Scientist: A phenylalanine stands out on the helical face of our target, a bacterial DUF2018 domain-containing protein.

The target reads: MYNLFEDEDDIFQGSPKSKFLDIVFNANRDLVHAELERVMNRMAVLELLMQEHYGEEGIDRVIKSALFERADEVEFMTKNLYIESVGNVLTQNE

The starting minibinder reads: SIRREVRELKRAIEAARREVMRAVPEEQQRVARRRYERLERMARRIERRVDDPDAARRLEKARILLSLVRTFGDN

Structure prediction before any mutation:
């Protein structure tokens, strides 16, 4: 069983994003919808708070700078966010 | 048996957590710890309900998540 579904092991082993997408394609739509709403609401709050500090155009400049100057930190946090979302989708009510 | 598999899962989670917490910089340790907290809760829930008809499915979901978490542990 494992070998039949893991012919592309390099893809699954190399990226939580790839694993997240695979789970989403096979997951209950309501659970995926709930997770997307959670992420969007969280993003909206963060953006509102950042707008209060940096202004609308300042946010884009800060994000661009962080993506370049702090790429490794951003990658670490991005991977953790994908792991959290996979966990939410997998365990949100059965 | 599901009980044996749950014990193996718990040992694998603990081993993975110890390895990651040793290697991760202090300022990132709280975030890295969260990767394992859900896994630990899943294992405890399965252990308390090993006779549940869904126990095997819950075990498989935990193994999938652990596999994902370990993929990141290799950096």
């Amino acid at each position: 069983m494992y070998n039949l579904f893991e012919d592309e092991d390099d893809i699954f082993q190399g990226s939580p994003k790839s694993k997240f997408l695979d789970i989403v394609f096979n997951a209950n739509r309501d659970l995926v919808h709930a997770e997307l709403e959670r992420v969007m609401n969280r993003m909206a709050v963060l953006e509102l708070l950042m707008q209060e500090h940096y202004g609308e155009e300042g946010i884009d400049r800060v994000i661009k700078s962080a993506l370049f100057e702090r790429a490794d930190e951003v990658e670490f946090m991005t991977k953790n966010l994908y792991i959290e979302s996979v966990g939410n989708v997998l365990t949100q009510n059965e | 048996s599901i009980r044996r598999e749950v014990r193996e899962l718990k040992r694998a989670i603990e081993a993975a957590r110890r390895e990651v917490m040793r290697a991760v910089p202090e300022e990132q340790q709280r975030v890295a710890r969260r990767r394992y907290e859900r896994l630990e809760r899943m294992a405890r829930r399965i252990e308390r309900r090993v006779d549940d008809p869904d126990a095997a499915r819950r075990l498989e979901k935990a193994r999938i998540l652990l596999s994902l978490v370990r993929t990141f542990g290799d950096n």

How is each swap in the binder judged?

Colleague: Against the template, the best design so far. Structures and outcomes alike are computed, not measured.

Scientist: Summarise what p.Ile64Glu + p.Leu68Ile does to binding.

Colleague: Predicted binding is reduced. In the binder's third helix, Ile64 rests on target Ile23 and Leu90, and Leu68 on target Lys19, Ile83 and Val86. The variant cannot be placed reliably. Charge or altered branching may suit this greasy patch poorly.

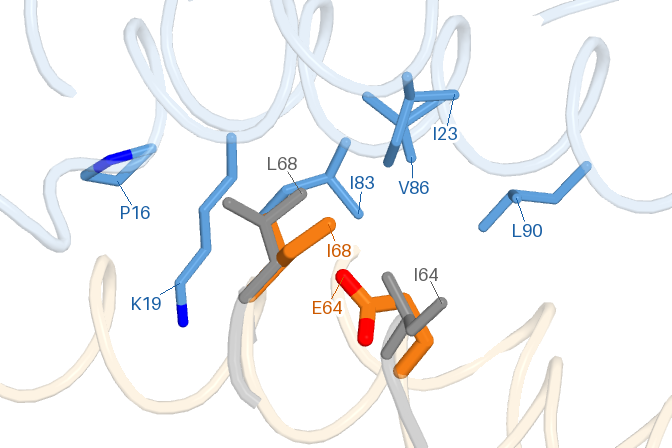
Binder p.Ile64Glu + p.Leu68Ile, old side chains gray and new orange, with target residues including Ile23, Val86 and Leu90 in blue. Each close-up shows one of several predicted models, with close polar atoms joined by dashes; only those that persist from model to model count as bonds in the text.

Scientist: Where does p.Arg34Glu + p.Ser67Arg + p.Phe72Leu stand?

Colleague: Far ahead in the predictions, and it becomes the template. Phe72, in the binder's third helix, touches target Pro16, Lys79 and Ile83. Leucine leaves the proline and adds target Phe76 and Asn80, perhaps fitting better along that helix. Binder Arg35 also gains a salt bridge to target Glu84. Positions 34 and 67 make no steady contact before or after, but may share the credit.

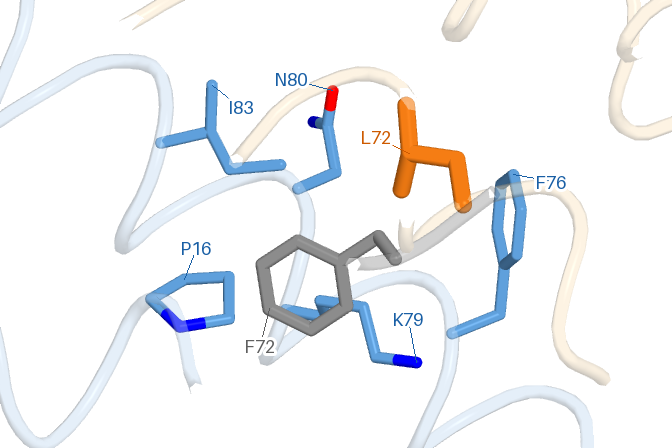
Binder p.Phe72Leu beside target Pro16, Phe76, Lys79, Asn80 and Ile83.

Scientist: True or false: p.Met42Ala + p.Arg57Trp + p.Lys61Arg boosts affinity.

Colleague: False; predicted affinity falls sharply, and the binder's position becomes uncertain. In the template, Met42 covers target Thr91, Arg57 and Lys61 pair with target Glu94, and Lys61 hydrogen-bonds to target Leu90's backbone. Lost bulk, lost charge or arginine's different geometry could each disturb that arrangement.

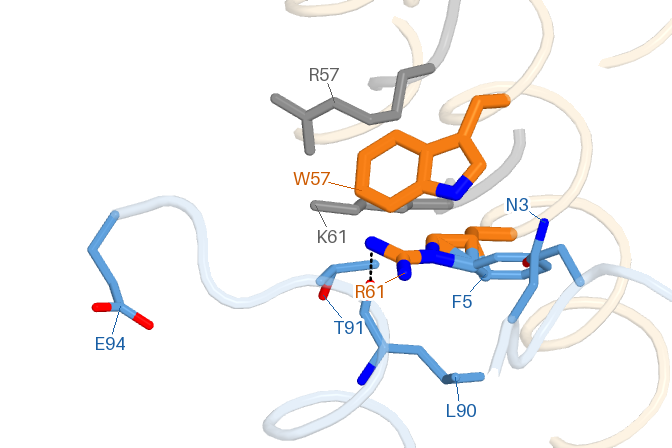
Binder p.Arg57Trp + p.Lys61Arg near target Leu90, Thr91 and Glu94.

Scientist: Quick check on p.Val31Ala + p.Arg35Ser + p.Leu65Ala: gain, loss or wash?

Colleague: A large predicted loss. In the binder's second helix, Ala31 still touches target Phe76. Ser35 keeps arginine's hydrogen bond to target Asn80 but no longer reaches Ile83 or Glu84. Binder Ala65 gives up target Val86, Gly87 and Leu90. The shorter side chains probably leave the interface underfilled.

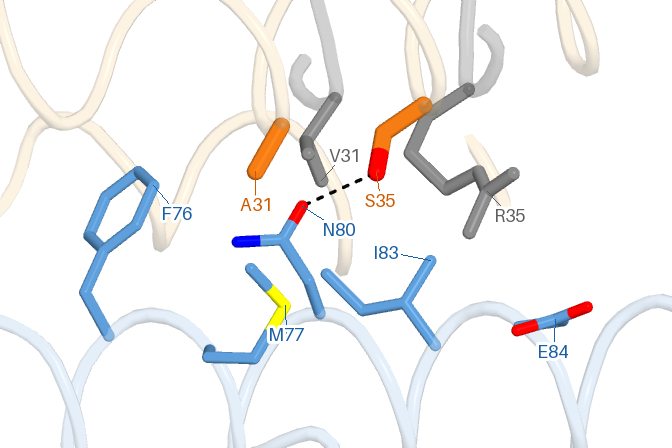
Binder p.Val31Ala + p.Arg35Ser facing target Phe76, Asn80 and Glu84.

Scientist: What is the consequence of p.Val20Ile + p.Val50Ala?

Colleague: Enhanced binding is predicted, so both join the template. Neither position 20, in the first helix, nor 50, in a loop, steadily touches the target in either design. Elsewhere, binder Ala32 gains contact with target Phef76's ring, and binder Ile64 with target Leu90. The effect may be indirect.

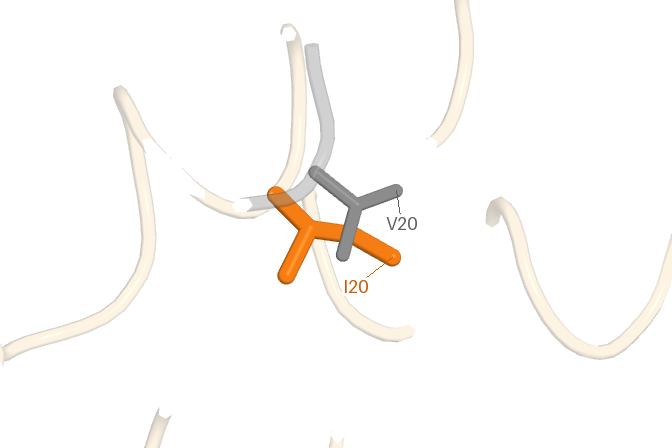
Binder p.Val20Ile, with no target residue near enough to draw.

Scientist: How does p.Ala32Phe + p.Arg57Tyr + p.Leu72Ser compare with the template?

Colleague: It is predicted far behind, with no dependable placement. Serine would remove leucine's nonpolar cover over target Phe76 and Ile83, while phenylalanine might crowd the spot where binder Ala32 meets Phe76. Binder Arg57 has no steady partner in this template.

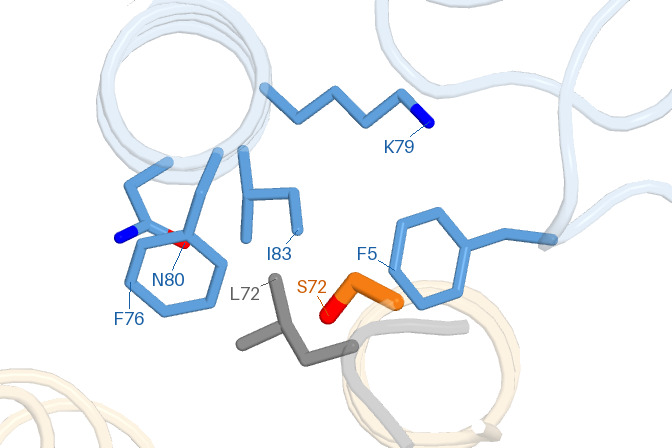
Binder p.Leu72Ser with target Phe76, Lys79, Asn80 and Ile83.

Scientist: True or false: p.Ala32Asn + p.Arg38Thr + p.Arg58Tyr raises affinity.

Colleague: False; modelled affinity drops. Arg38, in the binder's second helix, pairs with target Glu84 and hydrogen-bonds to Asn88, Thr91 and the Glu84 and Gly87 backbones. Threonine keeps none of this. Binder Tyr58 touches target Glu94 without the former salt bridge, and binder Asn32 only grazes target Phe76. Lost charge pairing plausibly contributes.

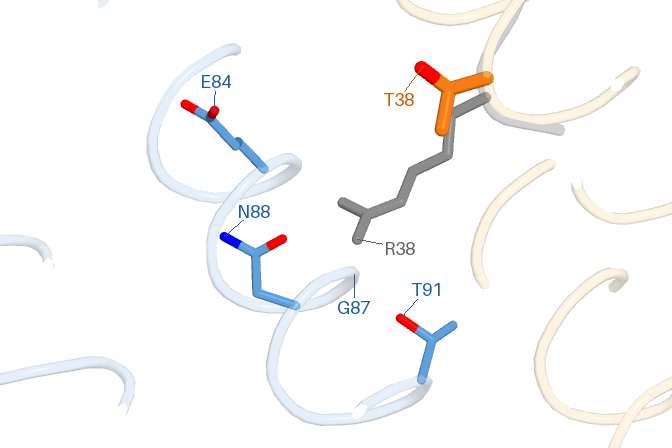
Binder p.Arg38Thr opposite target Glu84, Gly87, Asn88 and Thr91.

Scientist: Is p.Arg35Ile + p.Arg38Gln a gain, loss or wash?

Colleague: A heavy computed loss. Isoleucine still lies against target Asn80 and Ile83, and glutamine still bonds to Gly87's backbone, but neither retains arginine's salt bridge to target Glu84. Binder Glu27 and Glu34 now sit near target Glu73 and Glu84, respectively, suggesting repulsion too.

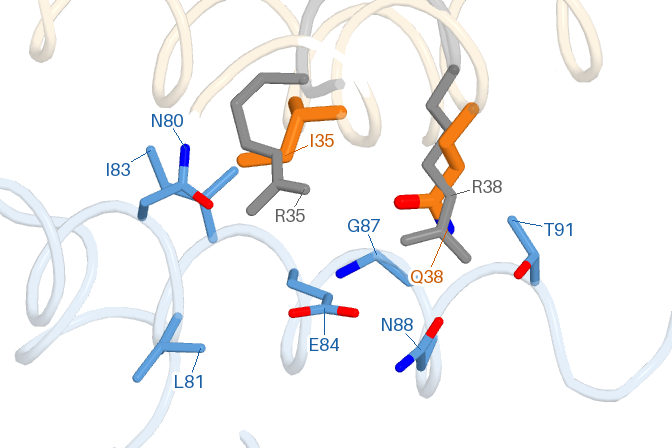
Binder p.Arg35Ile + p.Arg38Gln along target Asn80, Ile83, Glu84 and Gly87.

Scientist: Summarise the trial of p.Arg38Lys + p.Leu65Val + p.Leu68Tyr.

Colleague: Predicted binding is greatly reduced, and the binder shifts. Lysine holds target Glu84 and Asn88 but lacks arginine's backbone bonds. Valine merely brushes target Gly87 and Leu90, where leucine nestles. Tyrosine leaves target Ile83 and Val86 for Phe12 and Ser15, perhaps being too bulky for leucine's place.

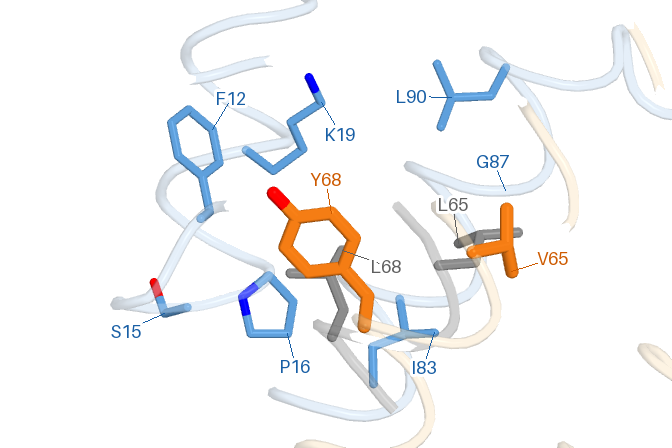
Binder p.Leu65Val + p.Leu68Tyr among target Phe12, Pro16, Ile83 and Leu90.

Scientist: Where does p.Val31Glu + p.Tyr36Leu + p.Gly73Ala stand?

Colleague: Ahead, by prediction, and all three carry forward. Binder Glu31 keeps valine's contacts with target Met77 and Asn80 but loses Phe76. Binder positions 36 and 73, both helical, have no steady target contact before or after. The contacts do not explain the gain.

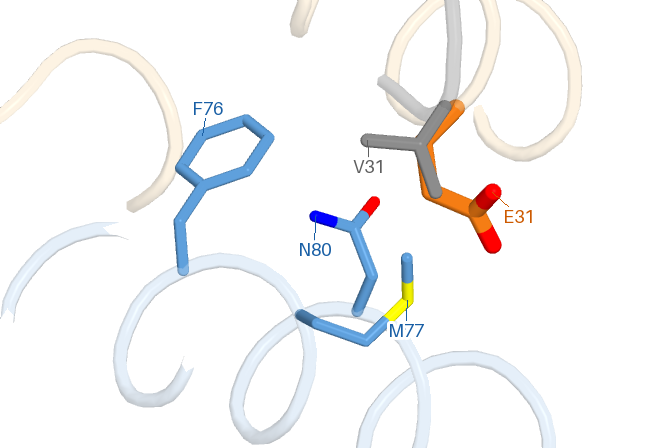
Binder p.Val31Glu beside target Phe76, Met77 and Asn80.

Scientist: True or false: p.Arg38Lys + p.Lys61Arg + p.Leu72Asp improves affinity.

Colleague: False; expected affinity drops steeply, and no trustworthy arrangement emerges. Aspartate puts charge where leucine meets target Phe76 and Ile83, which is probably costly. The other swaps preserve charge but may disrupt backbone bonds to target Glu84, Gly87 and Leu90.

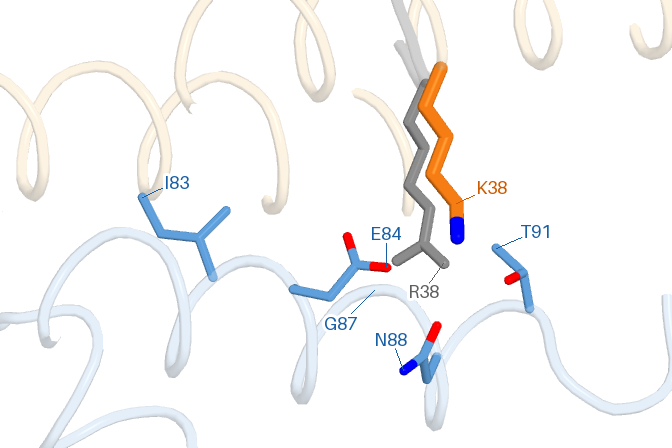
Binder p.Arg38Lys, overlaid on the template's pose, near target Glu84, Gly87 and Asn88.

Scientist: Gain, loss or wash for p.Arg35Trp + p.Arg67Tyr?

Colleague: A large predicted loss. Tryptophan leans on target Ile83 and Glu84 without arginine's salt bridge or its hydrogen bond to Asn80. Binder Arg38 loses Glu84 too. Tyrosine brings the previously unengaged position 67 onto target Phe12 and Gly14 with backbone bonds, apparently too little to compensate.

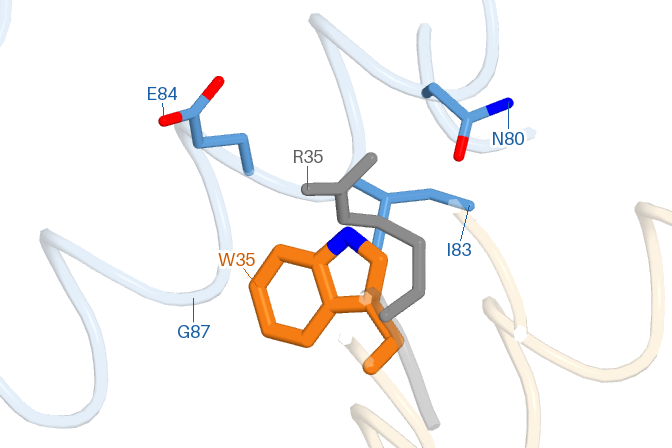
Binder p.Arg35Trp with target Asn80, Ile83, Glu84 and Gly87.

Scientist: What does p.Val24Ile + p.Arg38Glu + p.Thr71Arg do to binding?

Colleague: It reduces predicted binding. Binder Glu38 loses all of arginine's contacts, plausibly repelled by target Glu84, and binder Arg35 loses its salt bridge as well. In the binder's loop, Ile24 keeps target Phe76, while its third-helix Arg71 adds target Ser15 and Pro16.

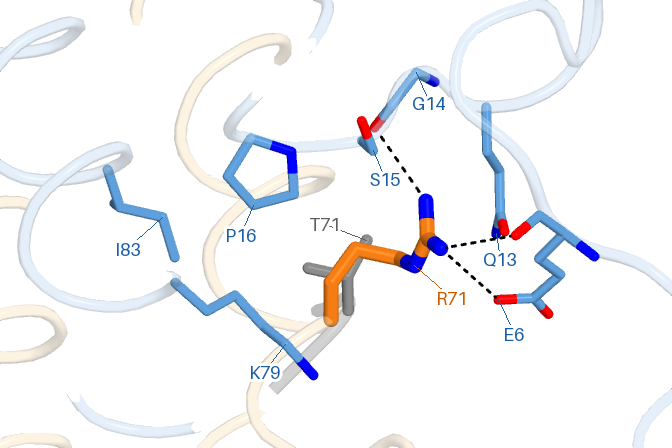
Binder p.Thr71Arg near target Ser15, Pro16 and Lys79.

Scientist: How does p.Glu31Lys + p.Arg67His + p.Leu72Ser compare?

Colleague: Far behind in the predictions, with its placement unresolved. Serine again removes the leucine lying on target Phe76 and Ile83, a likely cause. However, the charge also reverses beside target Met77 and Asn80, and binder Arg67, though lacking steady contacts, cannot be ruled out.

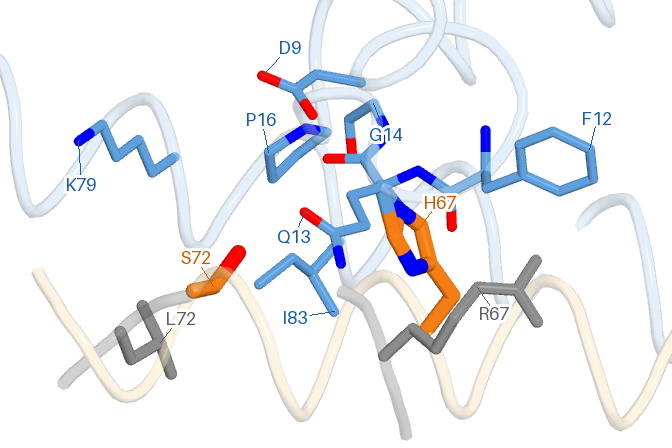
Binder p.Arg67His + p.Leu72Ser with target Phe12, Gly14, Lys79 and Ile83.

Scientist: True or false: p.Gln28Ile + p.Arg35Asn boosts affinity.

Colleague: False; computed affinity goes down. Isoleucine touches target Phe76 as glutamine does. Asparagine retains target Asn80 and Ile83 but is short and neutral, and neither it nor binder Arg38 now pairs with target Glu84, which may explain the decline.

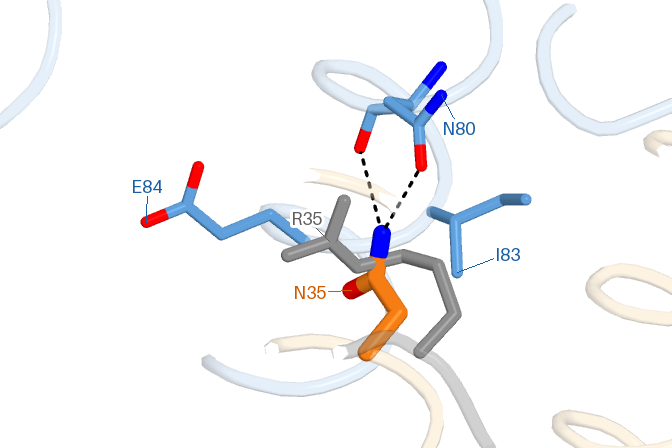
Binder p.Arg35Asn facing target Asn80, Ile83 and Glu84.

Scientist: Quick check on p.Gln28Tyr + p.Leu72Gln: gain, loss or wash?

Colleague: A large modelled loss. Tyrosine keeps target Phe76 and adds Glu73. Binder Gln72 holds only target Ile83, giving up Phe76, Lys79 and Asn80. Its polar tip seems a poor substitute for leucine's branched hydrocarbon.

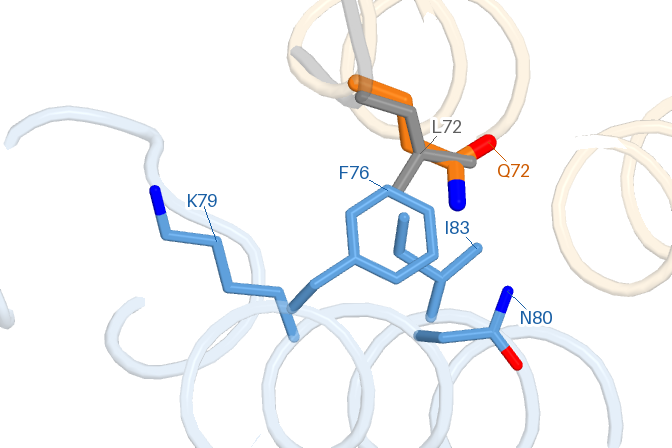
Binder p.Leu72Gln beside target Phe76, Lys79, Asn80 and Ile83.

Scientist: Which design is best overall?

Colleague: The one carrying p.Val20Ile + p.Val31Glu + p.Arg34Glu + p.Tyr36Leu + p.Val50Ala + p.Ser67Arg + p.Phe72Leu + p.Gly73Ala. It is predicted far ahead of the start, with a confidently modelled interface.

It reads: SIRREVRELKRAIEAARREIMRAVPEEQQREARERLERLERMARRIERRADDPDAARRLEKARILLRLVRTLADN

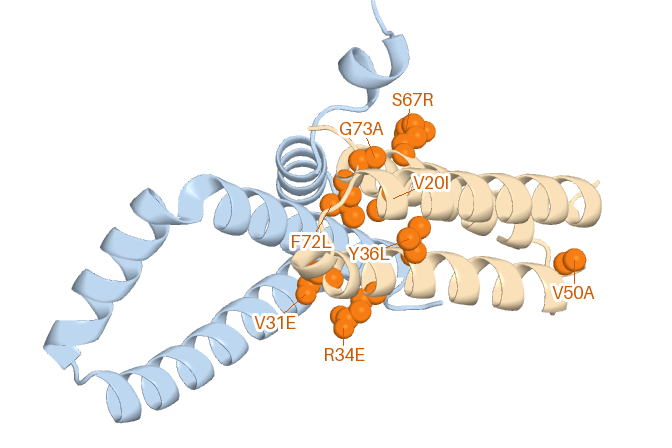
The final complex, target pale blue and binder pale orange, with side chains that differ from the start as orange spheres.

Scientist: What does this target want from a binder?

Colleague: No trial isolates a single swap, so individual roles are inferred. The predictions favor leucine at binder position 72, against target Phe76 and Ile83, over aromatic, polar or charged replacements. They favor arginines at binder 35 and 38, long enough to pair with target Glu84 while hydrogen-bonding along its helix. They also favor keeping binder Leu65 and Leu68 over target Val86, binder Met42 on target Thr91, and the binder's positive Arg57, Arg58 and Lys61 around target Glu94. Designs that shrink those nonpolar contacts, make them polar, or replace the arginines facing Glu84 are predicted to fare worse, even when they add contacts elsewhere.